Side-chain recognition between a nanobody and an Hsp20 family protein

The target was an Hsp20/alpha crystallin family protein from unclassified Halobacteriales, possibly a single domain of it.

Target sequence: MTDGGAEAVDVHEYDDEIRVVADVPGTSRDRIDVRCDGRAVAIRADRDGPPFVARVDLPAYVDDGSGELQFNNGVLEVTFDRDTDPANIGFH

Starting nanobody, numbered sequentially like the target rather than by an antibody scheme: QVQLVESGGGLVQAGGSLRLSCAASGSITSGLPTGWYRQAPGKQRELVAAIFSSGKESYADSVKGRFTLSRDNAKNTVYLQMNSLKPEDTAVYYCNVFDLDDYWGQGTQVTVSS

Predicted starting complex, target first:
């Protein structure tokens, strides 16, 4: 079985959005925390076995308040609106 | 910024109890996920107990039934009550607040002698 708990997170870049996808089998939505600061996403989930912990830098800034989370069949998908206006880019 | 201070570690005989405290500066413990991790020499850091943003508590299988999380909102402090301690619980215990800027304390040593 898997040891350390490090997991692959896929980042998909589109014109208007960035989508973060992770396989997190063996958990439920109420045991998943997602945090975003506009440029990075952190994910923590409790599951059977080692906890899932991941952090990924995004390829572009996003509106961190726009995150929509879906969790189906062990797949977490979080979608953020892409922030392409330099005046609105968060640096913190 | 958040600063975390762990306390309550020490040397205890097997079968004994300890209560760890994590005091946070600022207004951080309400709403943010909080957890306890531990790391023994030569081993990977492992999750011991956590409170998720949903309010759900989770415990590692090795500590279920022996360790209990609690919170004192008036003191902005999270506790880990550790009962029926075993030598394999020997580790440095770290308090963690989950956010993008992971906040960790310096840790408190727990040593359980047989």
């Amino acid at each position: 079985m898997t040891d350390g708990g490090a997991e692959a997170v896929d980042v998909h870049e589109y014109d208007d959005e960035i989508r973060v996808v992770a396989d997190v089998p063996g958990t439920s939505r109420d045991r998943i925390d997602v945090r975003c600061d506009g440029r990075a996403v952190a994910i923590r989930a409790d599951r059977d076995g080692p906890p899932f912990v991941a952090r990924v830098d995004l390829p572009a800034y996003v509106d961190d308040g726009s995150g929509e989370l879906q969790f189906n069949n062990g797949v977490l998908e979080v979608t953020f609106d892409r922030d392409t206006d330099p005046a609105n880019i968060g640096f913190h | 910024q958040v600063q975390l201070v762990e306390s309550g570690g020490g040397l205890v005989q097997a079968g004994g109890s300890l209560r760890l405290s994590c005091a946070a500066s600022g207004s951080i413990t309400s709403g943010l996920p909080t957890g306890w991790y531990r790391q023994a020499p030569g081993k990977q850091r492992e999750l011991v107990a956590a409170i998720f943003s949903s309010g759900k508590e989770s415990y590692a299988d090795s500590v279920k039934g022996r360790f209990t999380l609690s919170r004192d909102n008036a003191k902005n402090t999270v506790y880990l009550q550790m009962n029926s301690l075993k030598p394999e619980d020997t580790a440095v215990y770290y308090c963690n607040v989950f956010d993008l800027d992971d906040y960790w304390g310096q840790g408190t040593q727990v040593t359980v002698s047989s």

All structures, and all judgments of whether a change strengthened, weakened or preserved binding, were computed rather than measured.

The first variant carried P33→R in the binder's CDR1, where the proline had rested against target D33. The predicted effect on binding, judged against the starting design, was a large improvement. The arginine kept that contact, lay against target R44 and formed a salt bridge with target D46. Elsewhere, binder D101 paired with target R55, binder L32 met target R35 and binder S58 hydrogen-bonded to target R31. A long cationic side chain between two aspartates probably gained more than it paid for approaching the like charge of R44. This variant became the running best.

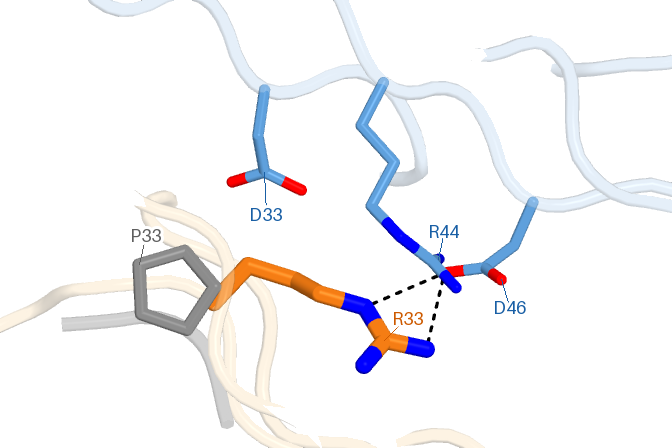
P33→R beside target D33, R44 and D46, with the old side chain in gray, the new one in orange and target residues in blue. Each close-up shows one of several predicted models, with close polar atoms joined by dashes; a bond that most other predictions lack is treated as absent in the text.

In CDR3, L100→F replaced a leucine that lay against target R35, C36 and D37. With this change, the target was predicted to find the binder a far looser partner. No reliable pose emerged, so new contacts could not be read. A flat, rigid ring may have fitted this stretch of strand less well than the branched leucine.

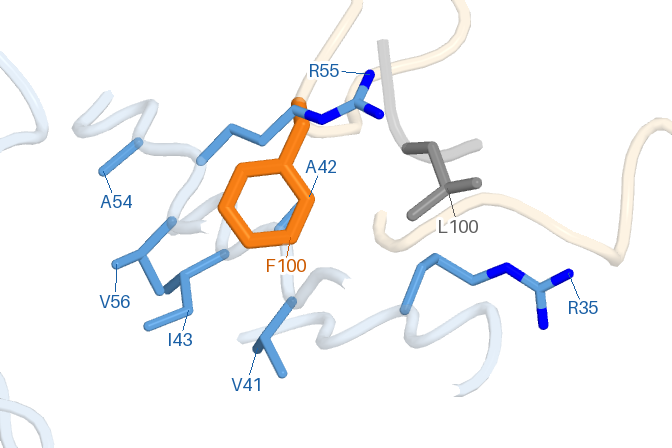
L100→F laid onto the earlier design's pose, with target residues including R35, A42 and R55.

The change F98→E, also in CDR3, removed a ring that spanned target D33, R35, A42, I43 and R44. In the prediction, the binder appeared to bind much less tightly, and it could not be placed with confidence. Although target arginines flanked the site, glutamate probably lacked the broad nonpolar face needed to cover it, and may have been repelled by target D33.

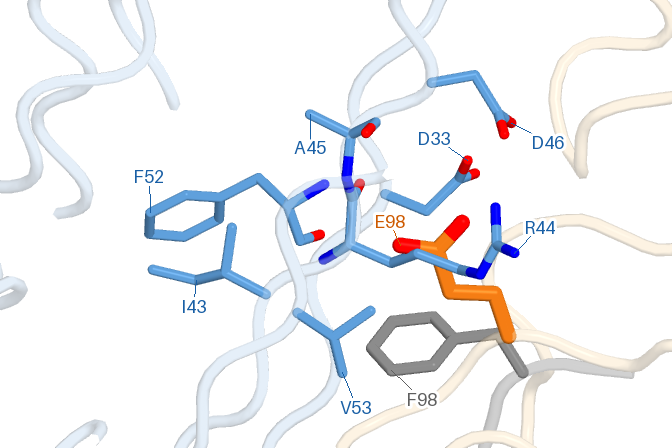
F98→E laid onto the earlier design's pose, with target residues including D33, I43 and R44.

With L100→N, an amide of similar size took the place of the leucine alongside target R35, C36 and D37. The modelled hold on the target became far looser. The asparagine made a backbone hydrogen bond to target R55 but lost the leucine's packing, and binder L32 parted from target R35, although binder Y37 reached target P51. Size alone evidently did not suffice, and the position seemed to need a nonpolar surface.

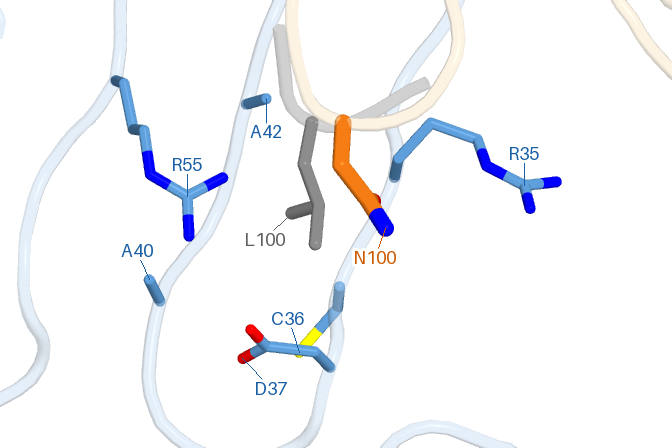
L100→N with target residues including R35, C36, D37 and R55.

The same leucine, with its contacts to target R35, C36 and D37, was enlarged by L100→W. With tryptophan present, the binder's hold was expected to loosen greatly. Yet the indole kept those neighbors and extended to target A40, V41, A42 and R55, so the contacts did not explain the loss. Together with the phenylalanine and asparagine results, this suggested a need for leucine's compact shape as well as its hydrophobicity.

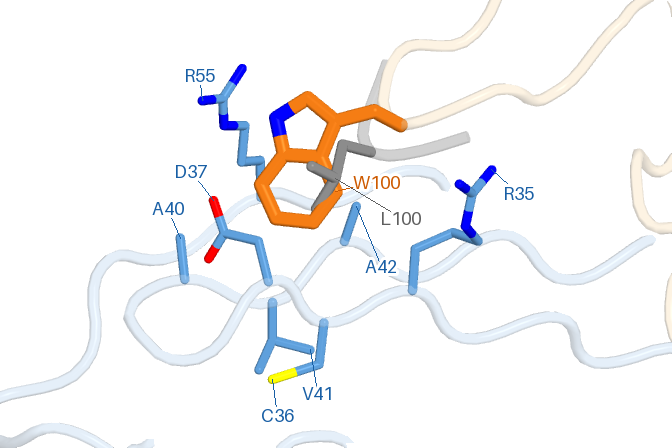
L100→W with target residues including R35, D37, A42 and R55.

Further along CDR3, D102→L replaced an aspartate that lay against target R44 and formed a salt bridge with it. This binder was predicted to bind far less avidly than the running best, and its position on the target was left uncertain. Leucine has roughly the outline of aspartate but no charge, which pointed to the ion pair as the useful feature.

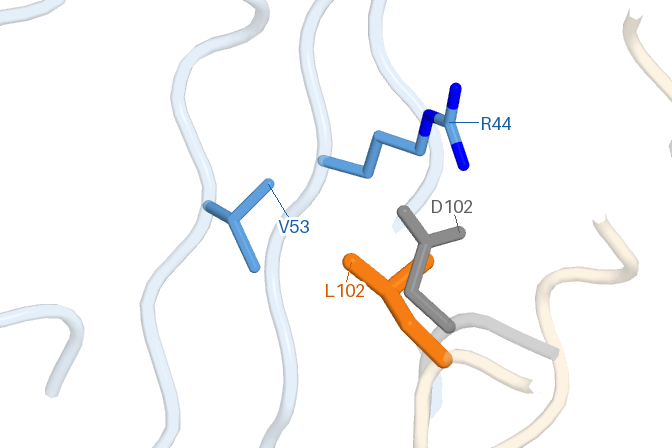
D102→L with target R44 and V53.

In CDR2, F52→L exchanged a ring that contacted target D30, R31 and D46 for an aliphatic side chain. The computed effect, judged against the running best, was a large reduction in binding. There was no dependable model of the complex. Hydrophobicity alone was apparently insufficient, perhaps because a flat ring lies better along an arginine and reaches farther across these loops.

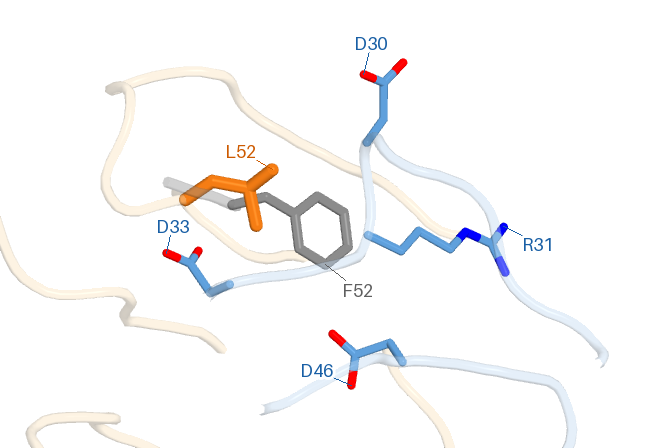
F52→L with target D30, R31, D33 and D46.

The change R33→D reversed the charge of the binder arginine that touched target D33 and R44 and paired with target D46. The target was predicted to find this binder a much looser partner, and no convincing pose was obtained. Any attraction to target R44 was probably outweighed by the lost salt bridge and by repulsion from the target's two aspartates, in keeping with the earlier gain from arginine.

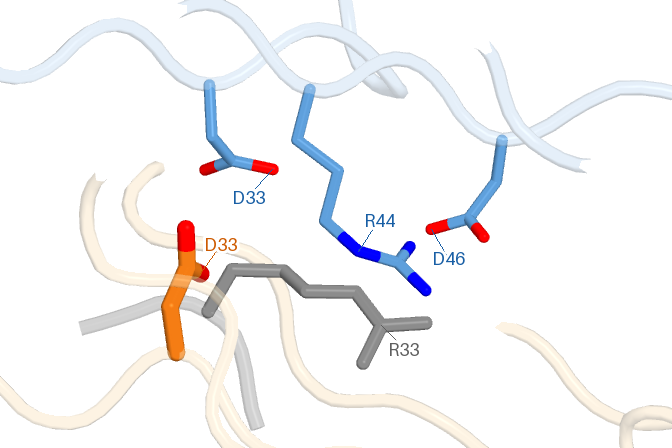
R33→D laid onto the earlier design's pose, with target D33, R44 and D46.

With D102→Y, a phenol replaced the binder carboxylate paired with target R44. The binder appeared, by computation, to bind far less tightly, and again did not settle into a credible pose. Tyrosine can stack on an arginine or accept a hydrogen bond from it, but neither possibility seemed to substitute for the negative charge.

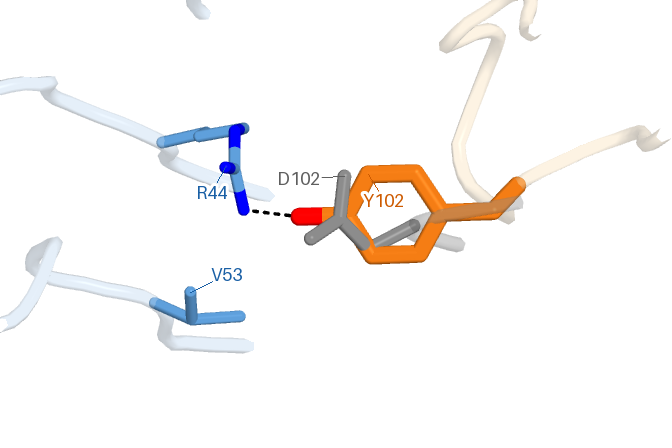
D102→Y with target R44 and V53.

The change F52→Y added a hydroxyl to the binder ring that touched target D30, R31 and D46. The predicted hold on the target became tighter. The tyrosine lay against target R31, D33 and D46 and hydrogen-bonded to D46. Binder Y37 gained contact with target P51 while giving up a hydrogen bond to target R44, and binder L100 left target C36. The likely benefit was that the ring remained while its tip supplied a donor to a nearby carboxylate. This variant, carrying both R33 and Y52, became the running best.

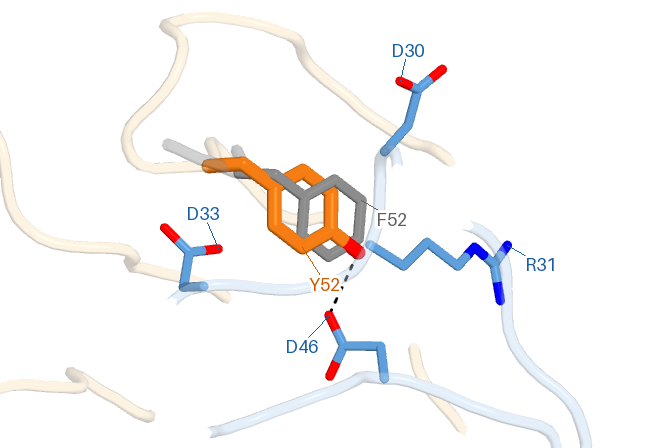
F52→Y with target D30, R31, D33 and D46.

Next, F98→H put a smaller, polar ring in place of the binder phenylalanine covering target D33, R35, A42, I43 and R44. With histidine present, the hold was predicted to loosen. The imidazole hydrogen-bonded to target D33 and kept most of the packing, but no longer reached target R35. Binder Y37 and L47 found new hydrogen bonds to the backbone of target R47, whereas binder S53 lost its backbone bond to target D33. A ring probably preserved part of the fit, but the added polar bonds did not appear to repay the smaller nonpolar face.

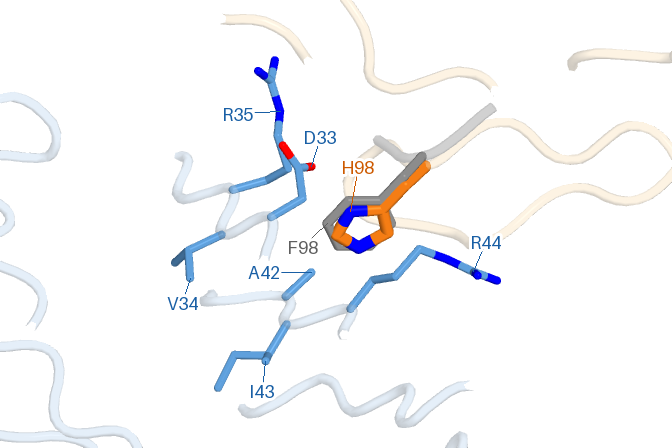
F98→H with target residues including D33, R35, I43 and R44.

In the running best, binder D102 touched target V53 as well as pairing with target R44, and D102→W replaced it with an indole. This binder was expected to bind much less avidly than the running best. The tryptophan lay against R44 without a salt bridge and lost V53, while binder Y37 shifted its hydrogen bond from target D46 to R44. All the neutral replacements tried here fared poorly, consistent with a need for charge that bulk could not meet.

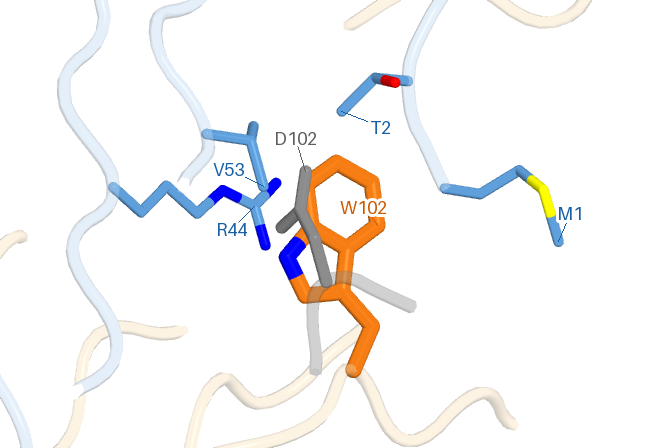
D102→W with target residues including R44 and V53.

The change Y52→T shortened the binder side chain that contacted target R31 and D33 and hydrogen-bonded to target D46. Its predicted effect against the running best was a large reduction in binding. Threonine only grazed target D30 and D33, and binder S53 lost its backbone bond to D33, although binder R33 gained a salt bridge with that aspartate. A hydroxyl was apparently useful only on a ring long enough to deliver it to D46.

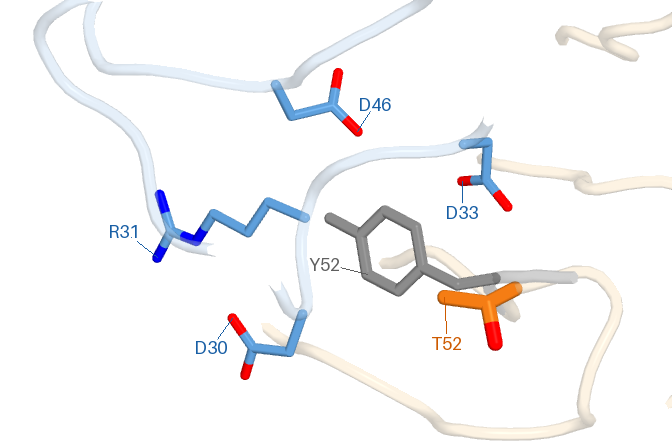
Y52→T with target D30, R31, D33 and D46.

Also in CDR2, S58→L replaced a serine that hydrogen-bonded to target R31. The target was predicted to find this binder an essentially unchanged partner. Leucine rested against R31 instead, and binder Y52 lost contact with target D33. Arginine offers both a polar head and a hydrocarbon stem, so one kind of contact may have compensated for the other. The serine was retained.

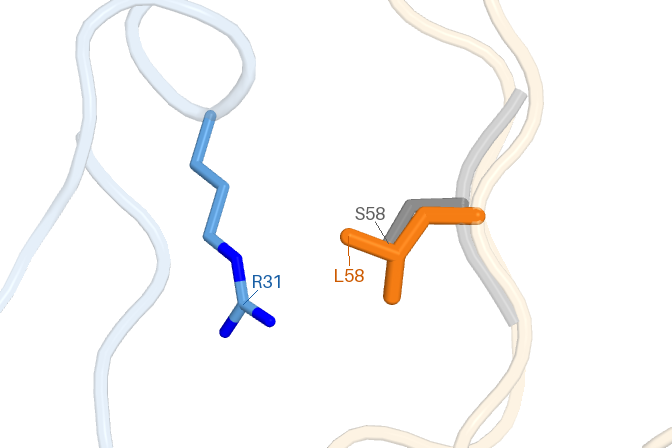
S58→L with target R31.

The change A50→Y enlarged a CDR2 alanine that only brushed target D46. In the model, the binder appeared to bind far less tightly, and its placement could not be trusted. The alanine's sparse contact did not necessarily mean there was room to spare: a tyrosine may have crowded target D46 or the binder side chains already gathered around it.

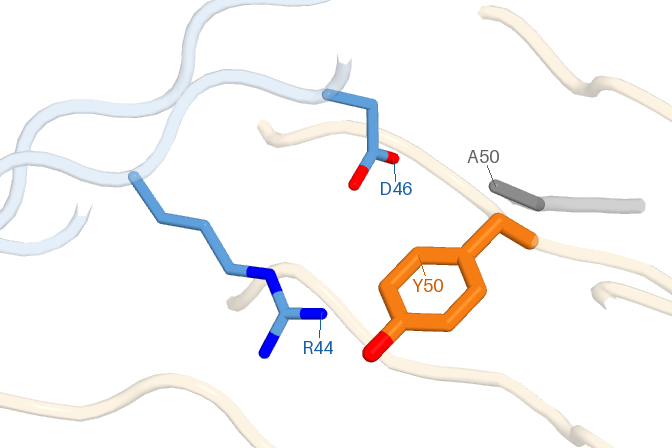
A50→Y with target R44 and D46.

With F98→L, an aliphatic group replaced the binder ring spread over target D33, R35, A42, I43 and R44. The computed hold became much looser. Leucine still met D33, R35 and R44 but not A42 or I43, and binder D102 lost its packing against target R44. New contacts from binder L47 and Y59 to target R31 did not make up the difference. Since histidine had cost less than leucine or glutamate, a flat ring reaching A42 and I43 seemed to matter more than hydrophobicity alone.

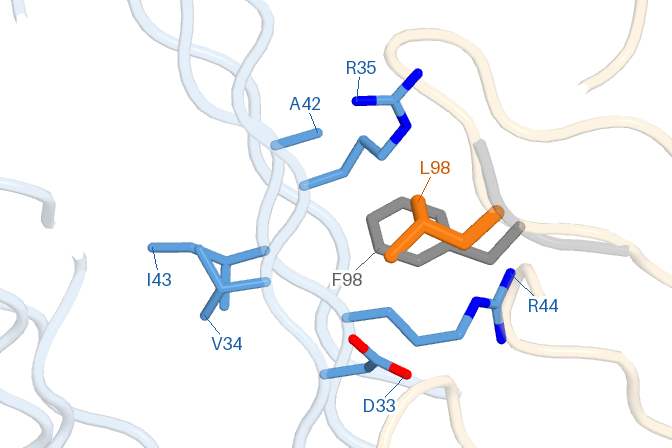
F98→L with target residues including D33, R35, A42, I43 and R44.

In CDR2, S53→Y replaced a serine that hydrogen-bonded to target D33 through both its side chain and a backbone interaction. With tyrosine present, the hold was predicted to loosen greatly. The backbone bond survived, and the ring lay against target D33 and R35 and hydrogen-bonded to R35. However, the side-chain bond to D33 disappeared, as did the bond from binder S58 to target R31. A small hydroxyl placed directly on the aspartate was probably worth more than the wider contact.

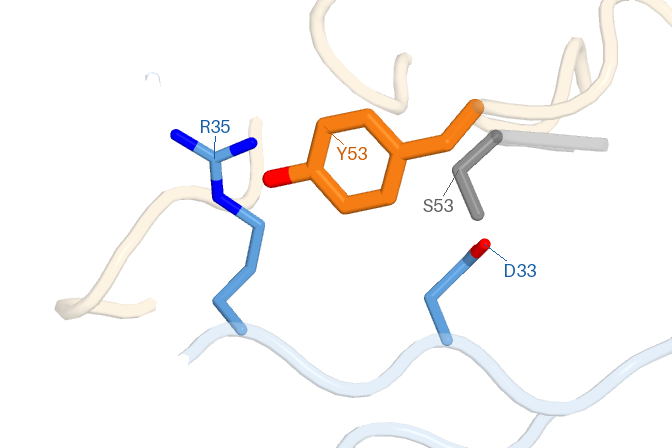
S53→Y with target D33 and R35.

The best design overall carried P33→R and F52→Y. It was predicted to bind far better than the starting nanobody, with moderate confidence in the modelled interface.

Final sequence: QVQLVESGGGLVQAGGSLRLSCAASGSITSGLRTGWYRQAPGKQRELVAAIYSSGKESYADSVKGRFTLSRDNAKNTVYLQMNSLKPEDTAVYYCNVFDLDDYWGQGTQVTVSS

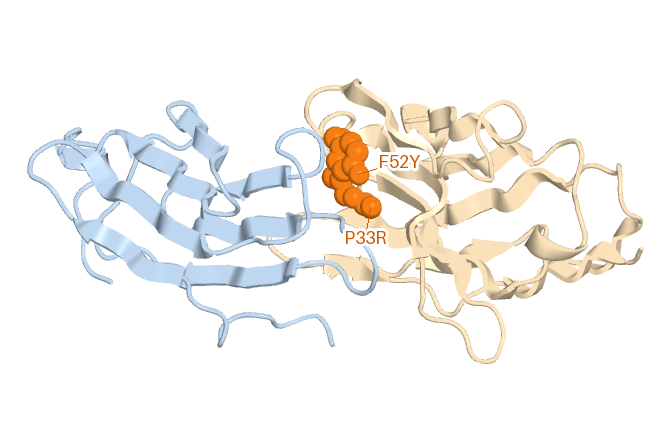
The whole final complex, with the target in pale blue, the binder in pale orange and the side chains that differ from the start as orange spheres.

The predictions favored a binder that matched the target's interspersed acids and arginines residue by residue. Around target D33 and D46, they favored arginine at binder position 33, an aromatic ring at 52, preferably tyrosine with its hydroxyl, and a small serine at 53. Across the target's strands, they favored phenylalanine at binder position 98 over A42, I43 and the flanking arginines, leucine at 100 beside R35 and D37, and aspartate at 102 opposite R44. Binder D99 and D101 also paired with target R35 and R55, though neither was varied. Binder position 58 accepted either serine or leucine.

The predictions disfavored an acid at binder position 33, loss of the charge at 102, loss of the ring at 52 or 98, a polar ring at 98, aromatic or polar replacements at 100, and bulky tyrosines at 50 or 53. Added contact alone was a poor guide, and the favored side chains were those whose charge, shape and reach suited the target residues facing them.